Our target is a bacterial DUF1858 domain-containing protein: MTETKTTFHKDMIIGEVLKLRPEAERVIEKYFGTGCFTCPGMKMESISFGALMHGVDPEAIVKELNELP

Our starting binder is a nanobody of 125 residues: QVQLQESGGGLVQAGGSLRLSCAASGRIRRILSMGWFRQAPGKEREFVATIENIYGITYYTDSVKGRFTISRDNAKNTVYLQMNSLKPDDTAVYYCAAEAMDSDNDDYLYAKIYWGQGTQVTVSS

Structure prediction before any mutation:
């Protein structure tokens, strides 16, 4: 019986973040748009790489992810 | 520990073509994607095109669709950007980027982004 509360980082793969916290989907959609999740390649990208493609700040995304209840 | 080397930049007249190349070398565990970004003077770096490694899916920013084509040679860890119908607005330093997996833990997969030094593309009117 462990656990560590996961702190999300910008280098984490988006698909892994969604496995850990399904609620993260709305944060990702806020910054990247809903159409991105129909592409298999997007879930294989890191938060940082997705942020680069969309011209958004990865630290803002991670901050919201780590604020999820 | 991943090195990216761009080539193919230069000066070209509007309507002309250039082909950029980017070769990845060094300590590479697994490349997830490669692509191109550009930065014009006074602007932020912007996405141009990427190609995803598993399915070969390509993505382009709207301003280059139909004019630029990204392709790859996985045997050489090399990505190419064929740039046709160049416009003065395409003038920028073009940076190659590679996203490579750096997993220390099977439960949490991470990737790092590696950048090339940039190659100047100048399109004169």
């Amino acid at each position: 019986m462990t656990e560590t509360k996961t702190t999300f980082h910008k280098d984490m793969i988006i698909g892994e973040v969604l496995k850990l916290r399904p609620e993260a989907e709305r944060v990702i959609e806020k910054y990247f748009g809903t159409g991105c999740f129909t592409c298999p390649g997007m879930k294989m990208e890191s938060i940082s790489f997705g942020a680069l493609m969309h011209g958004v700040d990865p630290e803002a995304i991670v901050k919201e992810l780590n604020e999820l209840p | 520990q991943v090195q990216l080397q761009e080539s193919g930049g230069g000066l070209v007249q509007a309507g002309g073509s250039l082909r950029l190349s980017c070769a990845a070398s060094g300590r590479i565990r697994r490349i997830l994607s490669m692509g191109w970004f550009r930065q014009a003077p006074g602007k932020e770096r912007e996405f141009v095109a990427t190609i995803e490694n598993i399915y070969g899916i390509t993505y382009y920013t709207d301003s280059v669709k139909g004019r630029f084509t990204i392709s790859r040679d996985n045997a050489k860890n090399t990505v190419y950007l064929q740039m046709n119908s160049l416009k003065p607005d395409d003038t920028a330093v073009y940076y190659c980027a590679a996203e490579a997996m750096d997993s220390d833990n099977d439960d949490y997969l991470y990737a790092k982004i590696y950048w090339g030094q940039g190659t100047q593309v100048t399109v004169s009117s």

The site combines helix and loop. On the target, F49, L52 and M53 form a hydrophobic helical patch, the stretch from C39 to S46 offers backbone groups and the acidic E45, and another segment runs from H9 to E16. The nanobody starts with CDR2 near the target's P40, framework aromatics on the patch, and CDR3 reaching from the patch to the target's D11 and I13. Numbering is sequential along each chain, without an antibody scheme.

Every structure and every verdict on binding here is computed, not measured. We compare each trial with the best design so far, which we call the reference.

## Trial 1: S33R

We begin in CDR1 with S33R, and predicted affinity rises. Serine hydrogen-bonds to the target's E45 and rests against F49. Arginine keeps the F49 contact, forms a salt bridge with E45, and hydrogen-bonds to the backbone of G41 and M44. Its reach and charge plausibly suit this acidic spot, and we carry it forward.

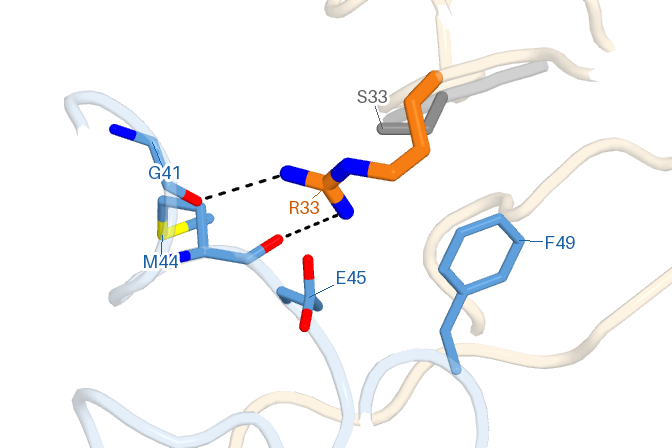
S33R, with the old side chain gray, the new one orange, and target residues G41, M44, E45 and F49 blue. The close-ups each come from a single predicted structure, whose polar contacts are dashed; the description keeps to bonds found in a majority of the models.

## Trial 2: L109V

In CDR3, L109V leaves predicted affinity about level. Valine preserves the backbone hydrogen bond to the target's I13 and the contact with E16. It also leans on I13, to no evident benefit, so leucine stays.

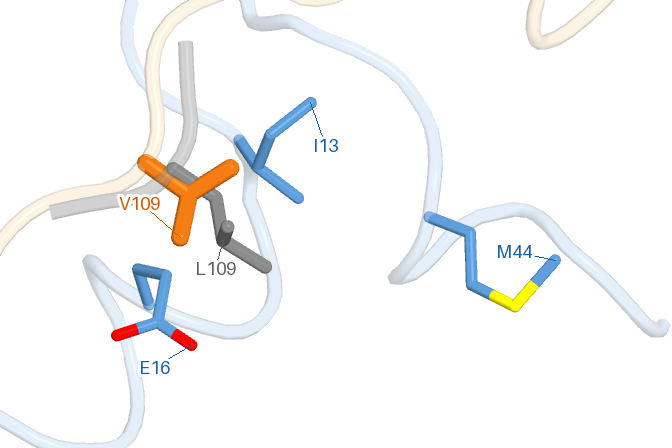
L109V beside target residues I13, E16 and M44.

## Trial 3: T50W

The CDR2 mutation T50W is predicted to destabilize the complex severely. Threonine touches the target's F49, while tryptophan reaches both F49 and M53. But the binder's F37 loses F49, and its Y59 loses C39 and M53. The large ring seems to gain its place by displacing its neighbours.

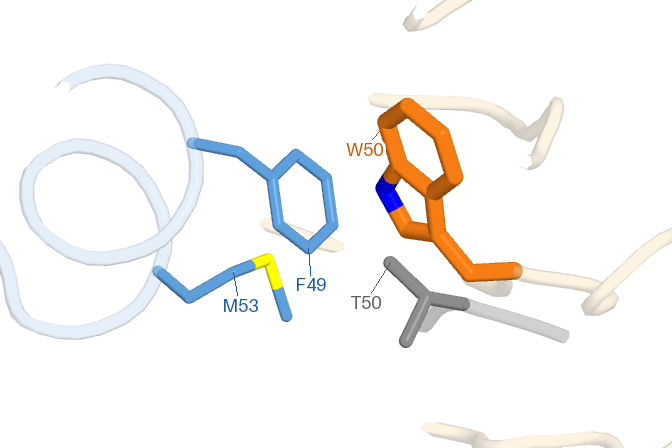
T50W with target residues F49 and M53.

## Trial 4: L109S

L109S underperforms the reference in silico. Serine retains the backbone bond to the target's I13 and still meets E16, though the binder's Y59 loses the target's C39. A smaller nonpolar surface may be the cost, but the local contacts do not settle it.

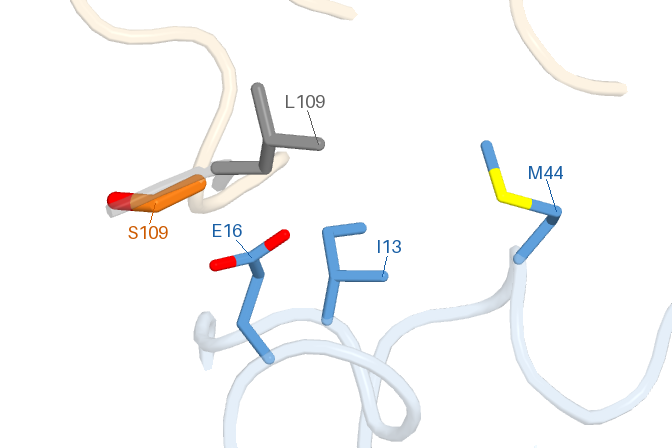
L109S near the target's I13, E16 and M44.

## Trial 5: L109I

With L109I, predicted binding is essentially unchanged. Isoleucine keeps leucine's links to the target's I13 and E16 and adds M12, while the binder's Y55 and Y59 let go of the target's P40 and M53, respectively. These shifts may cancel, and the reference stands.

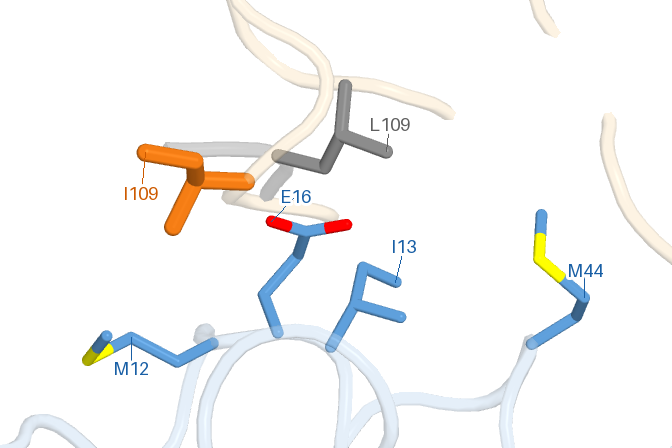
L109I among target residues M12, I13, E16 and M44.

## Trial 6: T50I, Y59V and A111R

Together, T50I, Y59V and A111R bring a large predicted loss. In the reference, T50 meets the target's F49, Y59 covers its C39 and M53, and A111 pairs with its D11 backbone. The variant cannot be placed reliably on the target, so we have no new contacts to read and cannot single out a mutation.

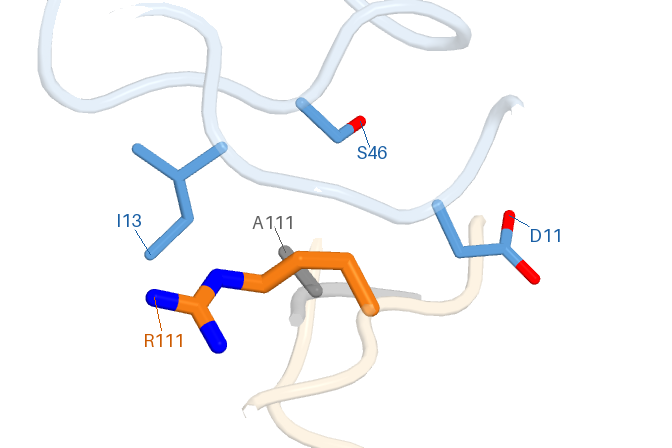
A111R with target residues D11, I13 and S46.

## Trial 7: L32R

Predicted affinity falls sharply with L32R in CDR1. Both side chains lie against the target's M44, but the binder's R33 now loses its hydrogen bond to the M44 backbone, and its Y55 leaves the target's P40. Perhaps a second positive charge fits poorly between R33 and a nonpolar methionine.

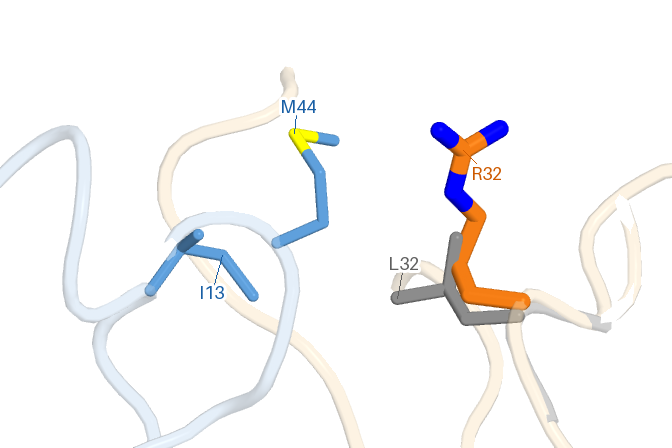
L32R beside the target's I13 and M44.

## Trial 8: E99N

E99N, in CDR3, outperforms the reference in silico. Like glutamate, asparagine hydrogen-bonds to the side chain and backbone of the target's S46 and touches F49, but it no longer presses against E45 or S46. Nearby contacts rearrange: the binder's L32 gains the target's I13, its E52 gains G41, its T50 moves from F49 to M53, and its R33 loses the M44 bond.

A shorter side chain may fit better here. Removing a negative charge near the target's E45 could also help, though this mutation cannot separate length from charge. N99 joins R33 in the reference.

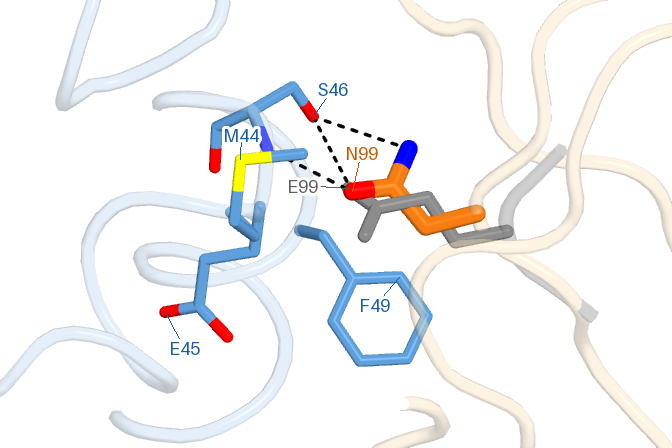
E99N with target residues M44, E45, S46 and F49.

## Trial 9: L109R

Next comes L109R, and predicted affinity drops steeply. Leucine supplies the backbone bond to the target's I13 and a contact with E16. With arginine in this background, no dependable model of the complex emerges, so the cause remains open.

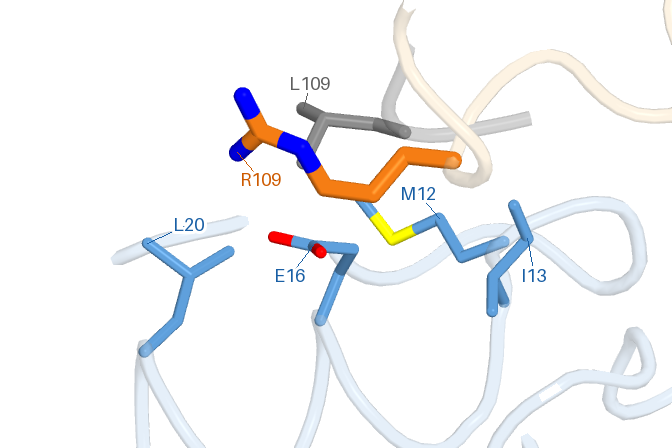
L109R laid onto the earlier design's pose, with target residues M12, I13, E16 and L20.

## Trial 10: K112S

The CDR3 mutation K112S performs on a par with the reference in silico. Lysine and serine each only graze the target's D11, which suggests that neither contributes much. We keep lysine.

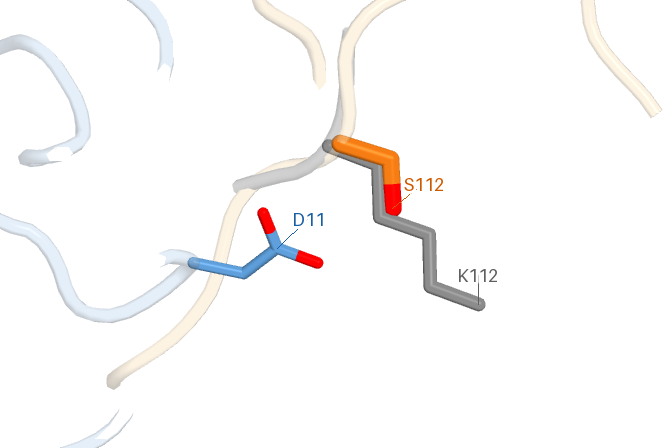
K112S next to the target's D11.

## Trial 11: R33Y, N99D and K112I

Combining R33Y, N99D and K112I makes little difference to predicted affinity. Tyrosine lies against the target's E45 and F49, giving up arginine's salt bridge and its bond to G41. Aspartate keeps asparagine's hydrogen bonds to the target's S46, and isoleucine settles against D11. Meanwhile, the binder's Y110 and A111 lose some packing.

So the salt bridge is dispensable in this combination, and a short acidic residue at 99 is tolerated. The mutations may offset one another, and none is carried forward.

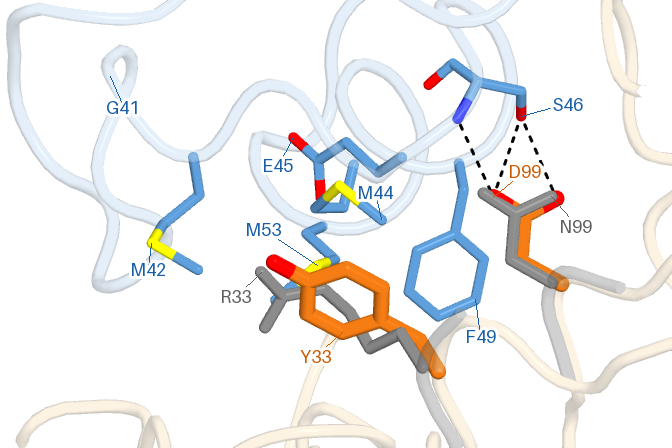
R33Y and N99D amid target residues including G41, E45, S46 and F49.

## Trial 12: Y55R

Y55R, in CDR2, yields neither a clear predicted gain nor a loss. Tyrosine rests on the target's P40, whereas arginine merely brushes G41 and M44, and the binder's E52 loses G41. Those lost contacts appear to matter little, and the reference is unchanged.

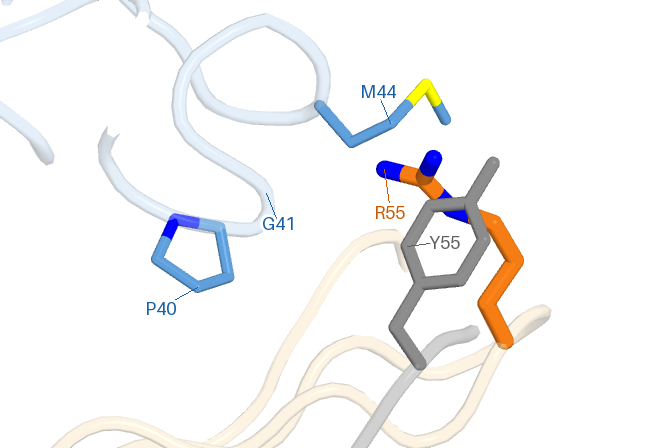
Y55R near target residues P40, G41 and M44.

## Trial 13: Y59K

With Y59K, also in CDR2, predicted affinity holds steady. Tyrosine only skims the target's M53 in this reference. Lysine makes fuller contact, presumably through its methylene groups, but does not earn a place.

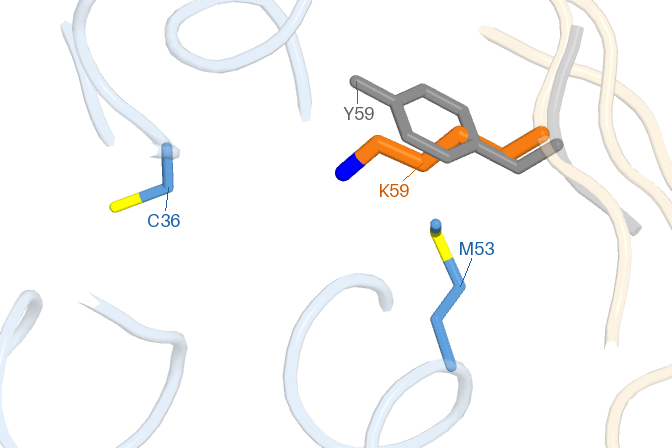
Y59K with the target's C36 and M53.

## Trial 14: R30L, T50L and A97Y

R30L, T50L and A97Y, one in each CDR, are predicted to destabilize the complex greatly. Beforehand, T50 sits against the target's M53, while R30 and A97 scarcely reach its M44 and F49. Afterwards, the binder's placement is uncertain. Crowding at the helical patch is conceivable, but we cannot assign the loss to any one mutation.

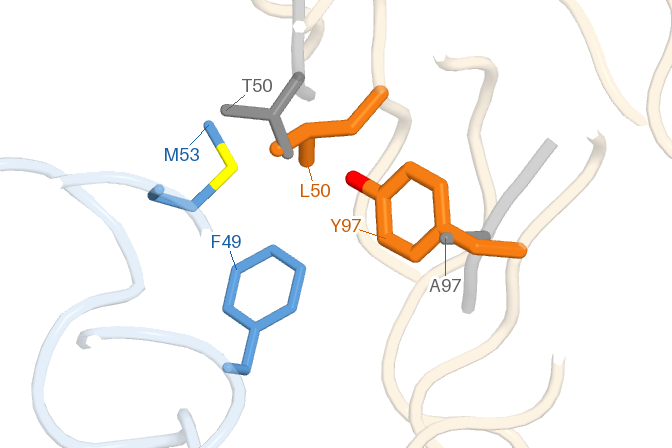
T50L and A97Y with target residues F49 and M53.

## Trial 15: Y59F

Y59F roughly matches the reference in silico. Without its hydroxyl, the ring goes from a glancing touch to a fuller contact with the target's M53. As with lysine, that brings no clear advantage, so tyrosine remains.

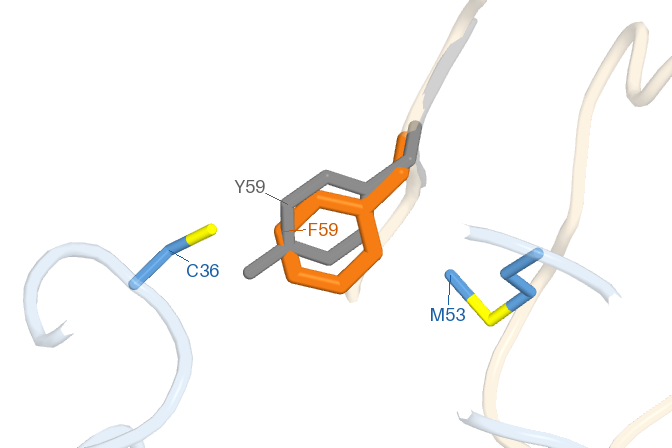
Y59F beside target residues C36 and M53.

## Trial 16: R30L, Y59W and A111G

The variant with R30L, Y59W and A111G underperforms by a wide margin in silico. Leucine loses arginine's faint touch on the target's M44, while tryptophan covers C39 and M53. Glycine keeps the backbone bond to the target's D11 but loses alanine's contact with I13. On the target's helix, M53 gains the binder's R33 but loses its F37, and L52 loses the binder's I113.

A more flexible CDR3 or an intrusive tryptophan could be responsible, but the effects are entangled.

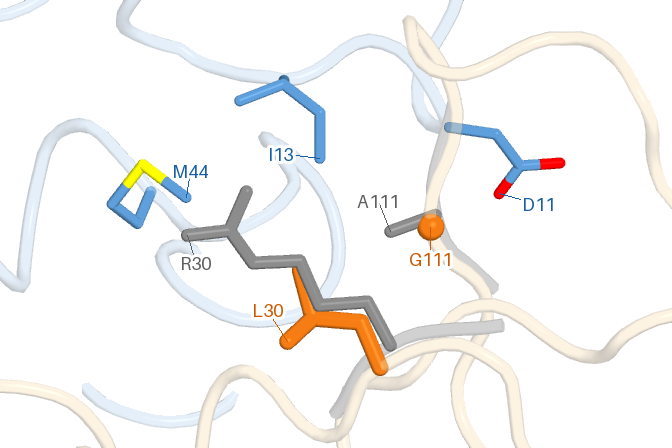
A111G and R30L with target residues D11, I13 and M44.

## Trial 17: R33I, I57Y and L109R

R33I, I57Y and L109R together give a predicted gain. I33 keeps the contact with the target's F49 and gives up the polar links to G41 and E45. In CDR2, Y57 rests on the target's P40, where isoleucine had no consistent partner. R109 makes the same contacts as leucine with the target's I13 and E16.

Elsewhere, the binder's Y59 hydrogen-bonds to the target's G41 backbone, its Y108 reaches E16, and its T50 regains F49. Its L32, E52 and Y55 lose the target's M44, G41 and P40, respectively.

Recall that L109R alone brings a large predicted loss. Its effect evidently depends on its companions, though we cannot say which mutation drives the gain. All three enter the reference.

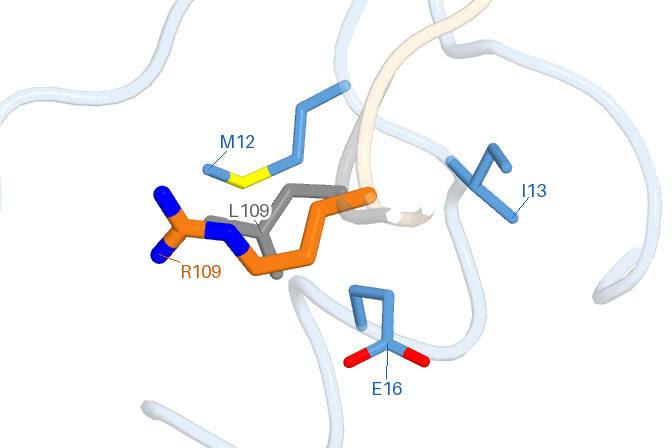
L109R with target residues M12, I13 and E16.

## Trial 18: I113V

I113V in CDR3 leaves predicted affinity much as it is. Valine touches the same target residues as isoleucine, S48, F49 and L52, so the extra carbon seems unimportant. We retain isoleucine.

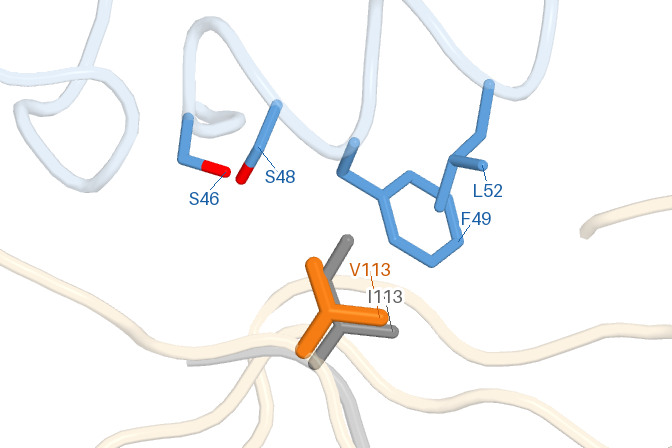
I113V among target residues S46, S48, F49 and L52.

## The resulting design

The best design overall carries S33I, I57Y, E99N and L109R. It far outperforms the starting nanobody in silico, and its interface is predicted with confidence.

Here is its sequence: QVQLQESGGGLVQAGGSLRLSCAASGRIRRILIMGWFRQAPGKEREFVATIENIYGYTYYTDSVKGRFTISRDNAKNTVYLQMNSLKPDDTAVYYCAANAMDSDNDDYRYAKIYWGQGTQVTVSS

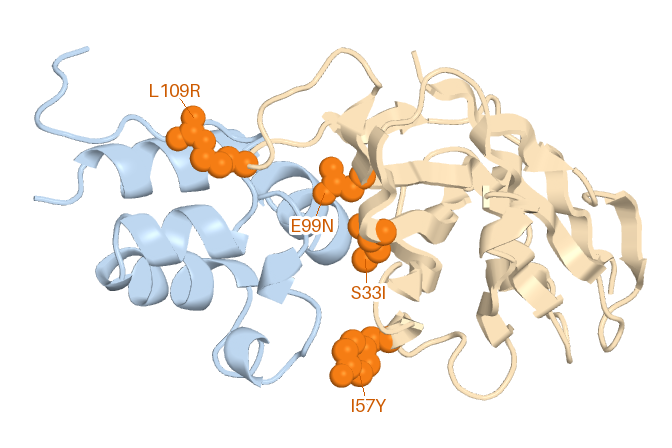
The whole final complex, with the target pale blue, the binder pale orange, and side chains that differ from the start as orange spheres.

## What this target wants

The predictions favor a hydrophobic cover for the target's F49, L52 and M53, supplied here by the binder's I33, F37, F47, I113 and W115, with valine also acceptable at 113. They favor keeping the small T50 among them: every variant with a larger residue there fares far worse, although only tryptophan is tested alone.

In CDR3, they favor a short polar residue at 99, such as asparagine, bonded to the target's S46. The backbones of binder positions 109 and 111 pair with the target's I13 and D11, while the binder's Y110 covers H9, D11 and M12. Leucine, valine and isoleucine all serve at 109, whereas arginine succeeds only alongside I33 and Y57.

Around the target's P40 to E45, the predictions allow alternatives. Arginine at binder position 33 improves on serine, yet the best design does without its salt bridge, placing its Y57 on P40 and its Y59 on the G41 backbone. Binder positions 55, 59 and 112 tolerate the single mutations tried.

The predictions argue against bulk at binder position 50, arginine at 32 and serine at 109. They also suggest caution with A111, whose replacements appear only in combinations with large predicted losses.